Engineer: What surface does this nanobody cover on its target, a BrnT family toxin?

Analyst: It covers a largely hydrophobic patch formed by strands, a helix and loops, with acidic side chains along its edge. All structures and binding effects here are computed predictions, not experimental observations.

Engineer: Numbering runs sequentially along each chain, with no antibody scheme.

The target: MDVRYELNGLSFVWDARKASINPLRHDGITFEQAATVFFDPLFRLVDASRHDEARDAVIGYDATARLLFVVHIERSDEVIRLISARRATQEERRTHEHS

The starting nanobody: QVQLQESGGGLVQAGGSLRLSCAASGTIVSRNLEGWYRQAPGKEREFVAAILSSGTTYYADSVKGRFTISRDNAKNTVYLQMNSLKPEDTAVYYCAVIDVLRRLRGEYAYWGQGTQVTVSS

Folding the sequences together gives this model.
Amino acid sequence: MDVRYELNGLSFVWDARKASINPLRHDGITFEQAATVFFDPLFRLVDASRHDEARDAVIGYDATARLLFVVHIERSDEVIRLISARRATQEERRTHEHS
Amino acid sequence: QVQLQESGGGLVQAGGSLRLSCAASGTIVSRNLEGWYRQAPGKEREFVAAILSSGTTYYADSVKGRFTISRDNAKNTVYLQMNSLKPEDTAVYYCAVIDVLRRLRGEYAYWGQGTQVTVSS
């Protein structure tokens, strides 16, 4: 079941089951918190594509100042589908802070 | 389209204050970040501060506690109050409007022409 979420005039959608599992697997991180990363003026866009799926990720700080890696798909209707969210690794943090 | 006009730059002694203004013409939508970047000679342009229409603010670590960004919705104008200025703050300051959806596609913000800020020791 898809859940729709609006933040600061930007529309998100996610699967309810994935959203309930994400904080259990990833340090309590919710998709609502992950959505805030898209407003970090310093976020970086990275390619997170798999074999046969085009995916993107943003690396940036959420509203509580955690550096997150947020996998998403931008739909043609200006809606962002959130797929997963986790803390950035130490290496990703070093690269983000250097760039 | 959006056009941005900065004002308020100038020469000031270390420890002094300046207030920058950025007047926007055109449509600003709620997902847009409005903000300031700066570029010193020989350096890359760096983020300074930004604000959302909701009132949420963002600051670079180097300016936190010294700079304050604010917005006058009626005038479609963003301000940067710069206090306790240091020689390291010397740069051309650029106003910017950033659309998150465009940024996710690798597209850049709308930029002003820049205003020089010079902080003498």

What does V100I do in the binder's CDR3?

Analyst: It is expected to reduce affinity. Ile100 lies against the target's Leu10, Phe38 and Phe39, just as valine does. Elsewhere, the binder's Arg31 gains a salt bridge to Glu78 and its Ala50 meets Pro41, while its Arg103 loses packing against that proline. The extra carbon may nudge the loop, but the contacts give no clear cause.

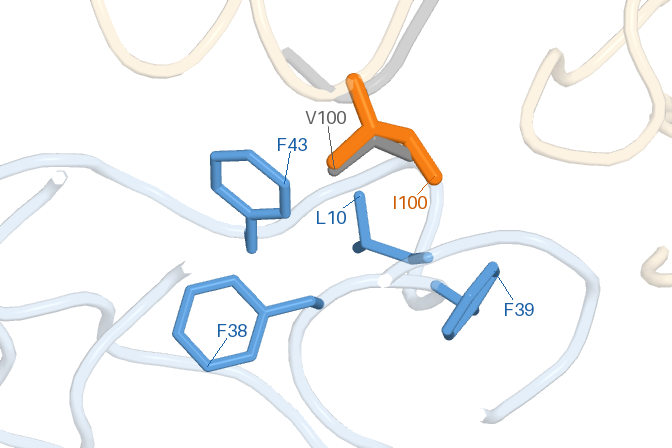
V100I near Leu10, Phe38, Phe39 and Phe43, with the old side chain gray, the new one orange and target residues blue. The close-ups each come from a single predicted structure, whose polar contacts are dashed; the description keeps to bonds found in a majority of the models.

Engineer: And R105K, also in CDR3?

Analyst: Predicted affinity is about the same. Arg105 rests against the target's Glu74 and forms a salt bridge with it. Lysine keeps the contact without the bridge, so a long, positive side chain may be enough. Arginine stays.

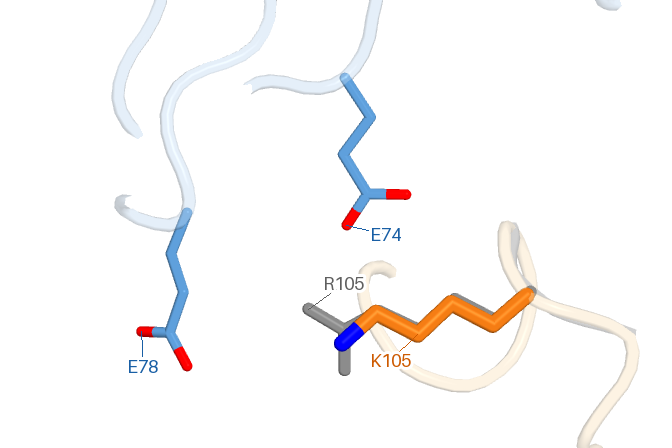
R105K beside the target's Glu74 and Glu78.

Engineer: What about L101G with L104P?

Analyst: The pair brings a large predicted loss, and the model cannot place the binder reliably. In the starting design, CDR3's Leu101 touches the target's Leu10, Glu78 and Ile80, while Leu104 covers Phe38, Phe43 and Ile80. Glycine removes a greasy side chain and proline restricts the backbone, so either could be responsible.

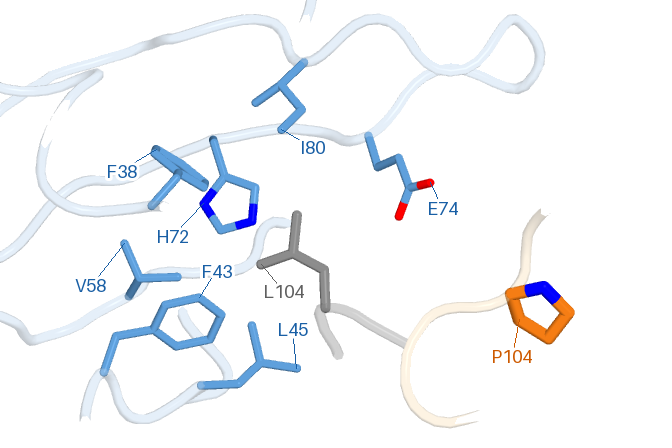
L104P laid onto the earlier design's pose, near the target's Phe38, Phe43 and Ile80.

Engineer: Suppose the only edit is L104Y?

Analyst: That design is predicted to bind far worse. Tyrosine keeps the target's Phe43 but leaves Phe38 and Ile80, reaching Leu45 and Glu74 and hydrogen bonding to His72. The binder's Val100 also loses Leu10. I infer that a new hydrogen bond cannot repay the loss of leucine's hydrophobic fit.

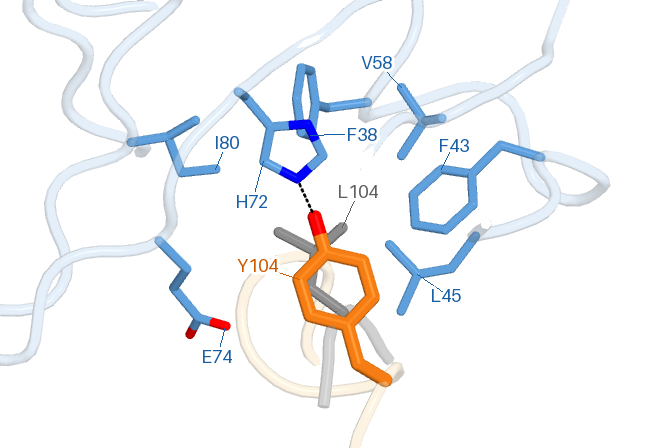
L104Y among target residues including Phe38, Phe43, Leu45, His72, Glu74 and Ile80.

Engineer: How does R105S fare?

Analyst: It is less likely to bind, by the model. Serine only grazes the target's Glu74, the salt bridge disappears, and the binder's Val100 loses Leu10. Since lysine is tolerated, this position probably needs reach, positive charge or both.

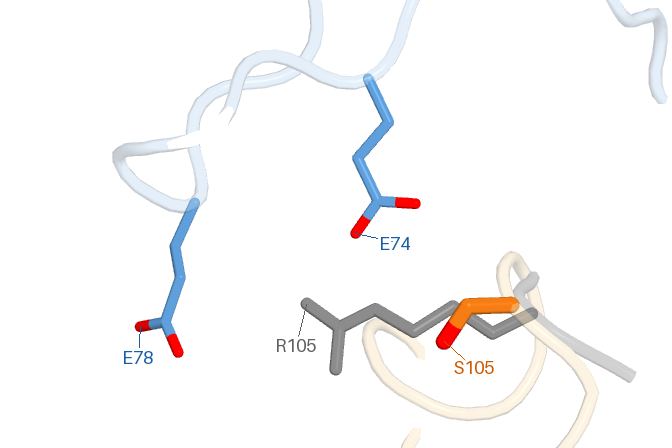
R105S with the target's Glu74 and Glu78.

Engineer: What happens with R31H in CDR1 plus R103L in CDR3?

Analyst: Together they are expected to reduce affinity sharply. Arg31 lies on the target's Leu10 and makes a backbone-to-backbone hydrogen bond with Asn8, whereas histidine holds no lasting contact. Arg103 hydrogen bonds to the target backbone at Asp40, Pro41 and Phe43 and leans on the latter two. Leucine's side chain cannot donate hydrogen bonds and keeps only the Phe43 packing.

The binder's Ser53 and Ser54 gain hydrogen bonds to Asn8, and its Val100 reaches Phe43, apparently without compensating. This design cannot divide the loss between the edits.

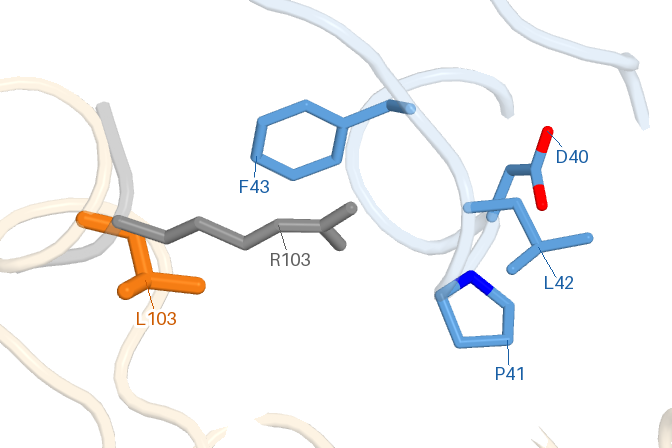
R103L beside the target's Asp40, Pro41, Leu42 and Phe43.

Engineer: What does Y58F do in CDR2?

Analyst: It makes for a weaker binder in the prediction. Tyr58 sits against the target's Phe39 and Pro41, while phenylalanine keeps only Pro41. The binder's Arg31 also loses its bond to Asn8. The hydroxyl may help seat the ring.

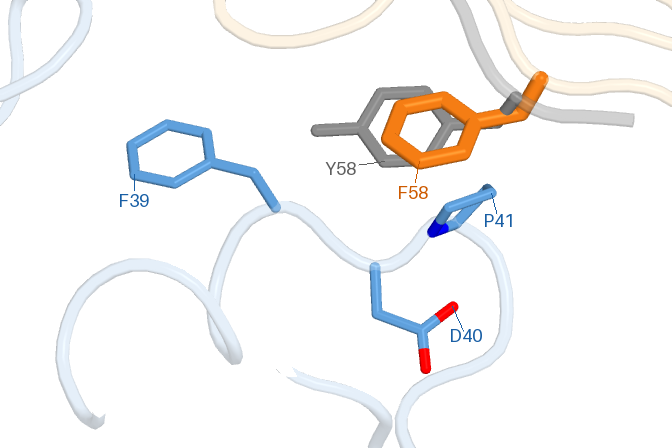
Y58F near the target's Phe39, Asp40 and Pro41.

Engineer: And L33F in CDR1 with S54Q in CDR2?

Analyst: This design is predicted to bind worse. Phe33 adds the target's Phe39 to leucine's contact with Pro41, and Gln54 presses against Asn8, which serine only brushes. But the binder shifts. Its Asn32 picks up Asn8 and Phe39, while Arg31 loses its Asn8 bond and framework Phe47 leaves Pro41 and Leu42. The added bulk of either edit may cost more elsewhere than it gains locally.

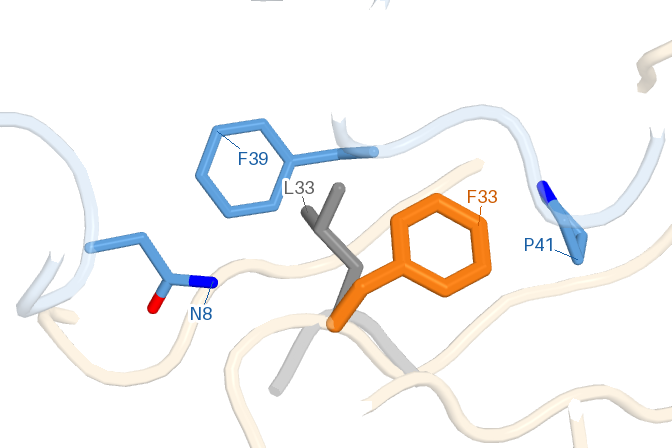
L33F near the target's Asn8, Phe39 and Pro41, with the old binder laid onto the new pose.

Engineer: What about S30D and L33N, both in CDR1?

Analyst: The predicted loss is large, and no dependable binding pose emerges. Ser30 originally just skims the target's Asn8 and Gly9, while Leu33 rests on Pro41. A polar asparagine may suit that proline poorly, or the new charge may disturb the loop. The effects cannot be separated.

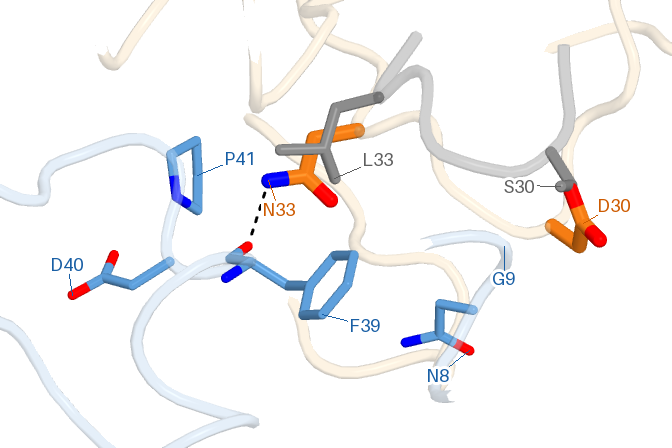
L33N and S30D with the target's Asn8, Gly9, Phe39, Asp40 and Pro41.

Engineer: How about R31M with L104I?

Analyst: By the model, it is much less likely to bind, and its placement is uncertain. The edits replace the binder's link to Asn8 and Leu10 and its cover for Phe38, Phe43 and Ile80. Methionine lacks arginine's charge, and isoleucine branches nearer the backbone than leucine. Either difference could matter.

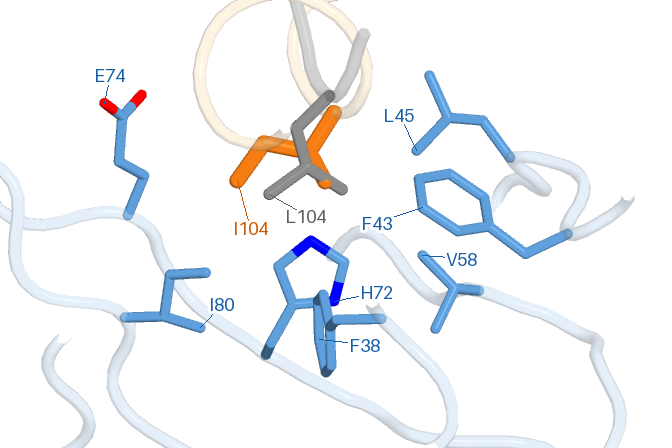
L104I near target residues including Phe38, Phe43 and Ile80.

Engineer: What do R103V and Y108P do together in CDR3?

Analyst: They are expected to enhance affinity, and both carry forward into the best design so far. Val103 touches only the target's Phe43, giving up arginine's hydrogen bonds, and the binder's Val100 trades Phe39 for Phe43. Neither tyrosine nor proline at 108 has a persistent target contact, so the contacts do not explain the gain.

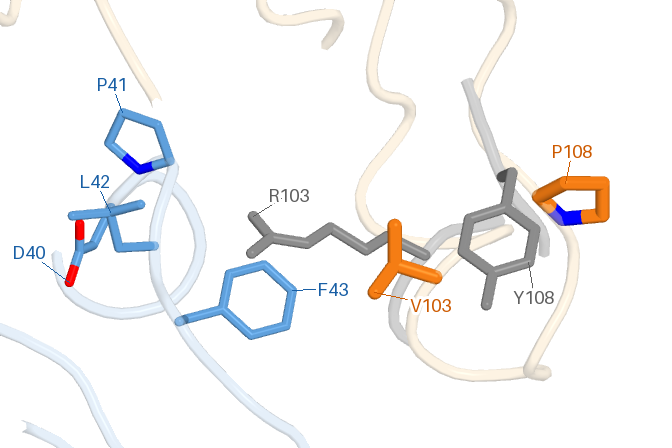
R103V and Y108P, with the target's Asp40, Pro41, Leu42 and Phe43.

Engineer: From there, what does V103R do?

Analyst: It gives a predicted gain and becomes the best design so far. Arginine recovers its hydrogen bonds to the target backbone at Asp40, Pro41 and Phe43, along with its Pro41 packing, and the binder's Val100 returns from Phe43 to Phe39. Its guanidinium group is well suited to backbone carbonyls.

Only Y108P now differs from the start, so the earlier gain appears to come from proline, despite the valine. Proline may stiffen CDR3 in a useful shape.

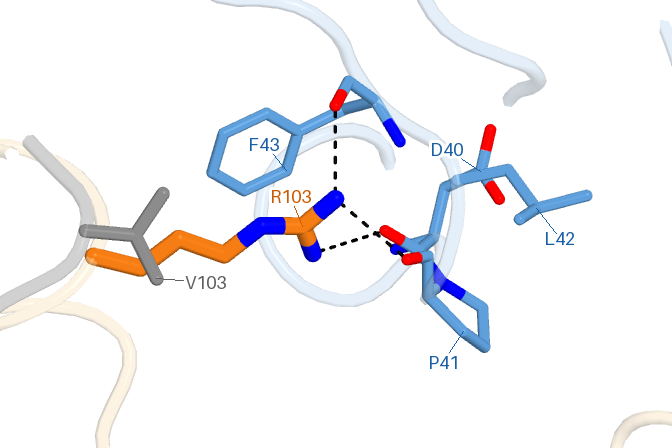
V103R beside the target's Asp40, Pro41, Leu42 and Phe43.

Engineer: With Pro108 in place, what about R103G?

Analyst: Expect a weaker binder. Glycine loses the hydrogen bonds and hardly meets the target's Phe43 and Leu45, and the binder's Leu101 comes off Ile80. Arginine probably steadies its own loop as well as gripping the target's.

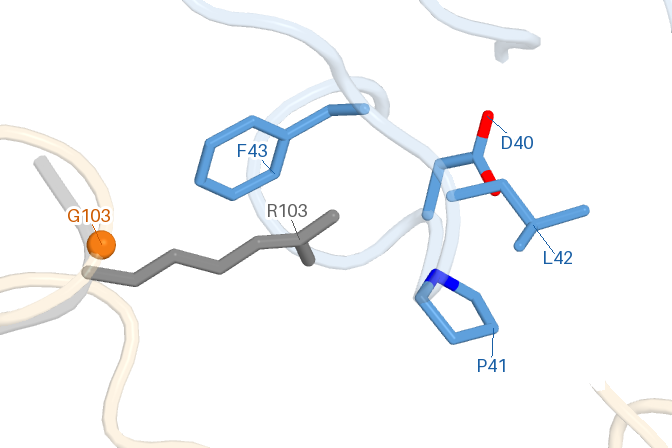
R103G with the target's Asp40, Pro41, Leu42 and Phe43.

Engineer: And R31L?

Analyst: It is predicted to bind far worse than the best design so far. Leucine keeps neither the Asn8 bond nor the Leu10 contact, and the binder's Tyr58 loses Phe39. Although that bond uses the backbone, arginine's side chain may hold CDR1 where it can form. This edit stands alone, suggesting that position 31 also contributes to the losses in the histidine and methionine designs.

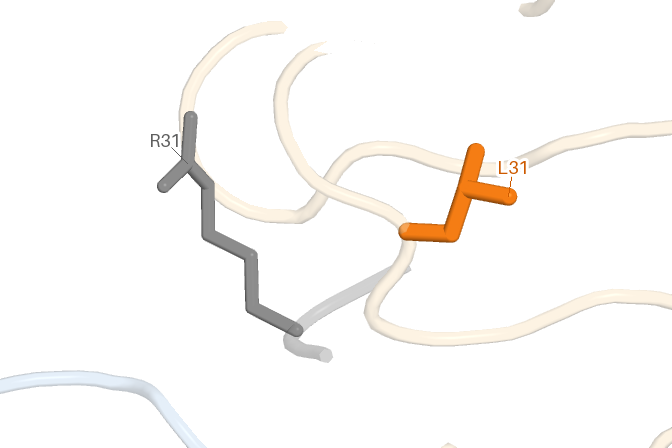
R31L, with the old binder laid onto the new pose and no target residue close enough to draw.

Engineer: What does S54D do in CDR2?

Analyst: The model sees essentially no change in affinity. Aspartate lies against the target's Asn8 and hydrogen bonds to it, where serine scarcely reaches. Meanwhile, the binder's Arg105 loses a salt bridge to Glu78 that is present in the best design so far. The two may offset each other, and serine stays.

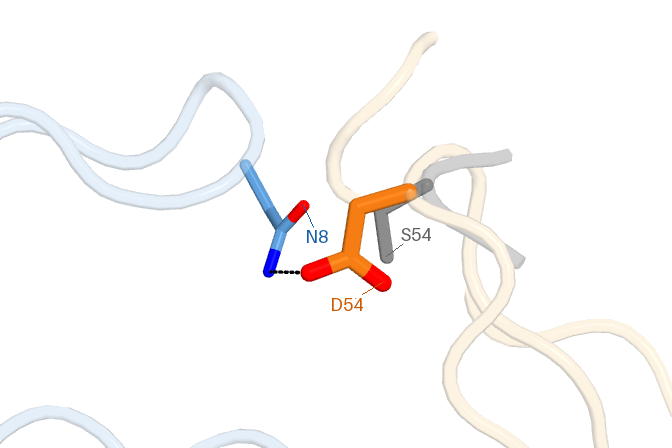
S54D beside the target's Asn8.

Engineer: And S54D combined with R103N?

Analyst: That is expected to reduce affinity. Asp54 again bonds to the target's Asn8, but Asn103 retains only Phe43 packing. The binder's Tyr58 also loses Phe39, and its Arg105 no longer lies against Glu74. Since S54D alone is neutral, R103N is the likelier cause. Asparagine can donate hydrogen bonds but is probably too short to make arginine's.

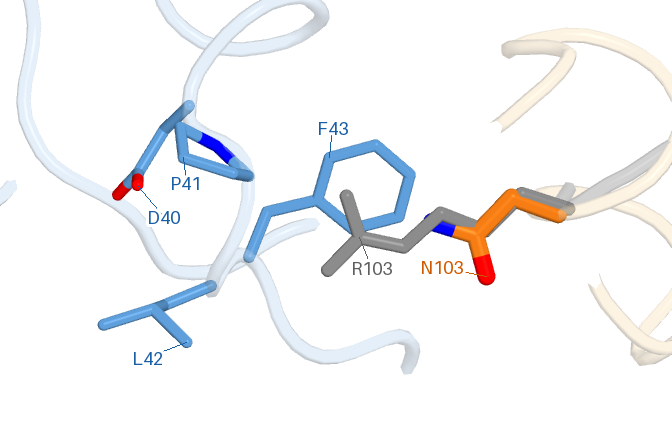
R103N near the target's Asp40, Pro41, Leu42 and Phe43.

Engineer: Which design is best overall?

Analyst: The one with Y108P as its only edit: QVQLQESGGGLVQAGGSLRLSCAASGTIVSRNLEGWYRQAPGKEREFVAAILSSGTTYYADSVKGRFTISRDNAKNTVYLQMNSLKPEDTAVYYCAVIDVLRRLRGEPAYWGQGTQVTVSS

It is predicted to bind far better than the start, with a confidently modelled interface. Pro108 seems to act indirectly. The binder's Tyr58 now hydrogen bonds to the backbone of Phe39, Leu33 moves from Pro41 to Phe39, and Arg105 bridges to Glu78 as well as Glu74.

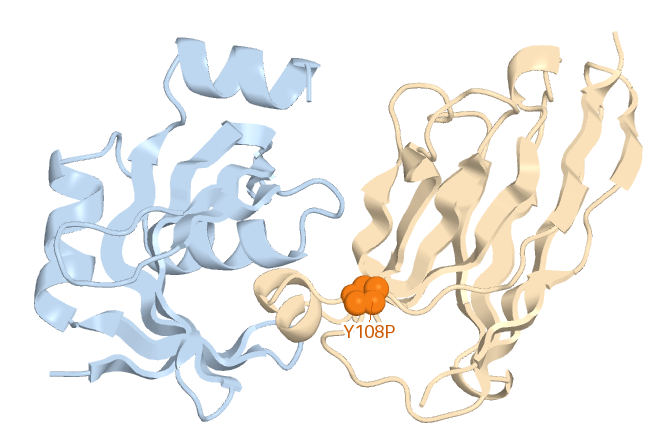
The whole final complex, with the target pale blue, the binder pale orange and the side chain that differs from the start as orange spheres.

Engineer: So what does this target want from a binder?

Analyst: The predictions favor compact hydrophobic side chains, Val100, Leu101 and Leu104, over the target's Leu10, Phe38, Phe39, Phe43 and Ile80. The binder's Leu33, Phe47, Leu52 and Tyr58 cover the stretch from Phe39 to Leu42. Around this core, the model prefers Arg31 by Asn8, Arg103 against the loop backbone, a long positive side chain at 105 by Glu74, and proline at 108.

The predictions argue against extra bulk at 100 or 104, removing the hydroxyl at 58, serine at 105, and replacing arginine at 31 or 103. A new hydrogen bond or added packing seems to earn little when existing contacts are lost along the way.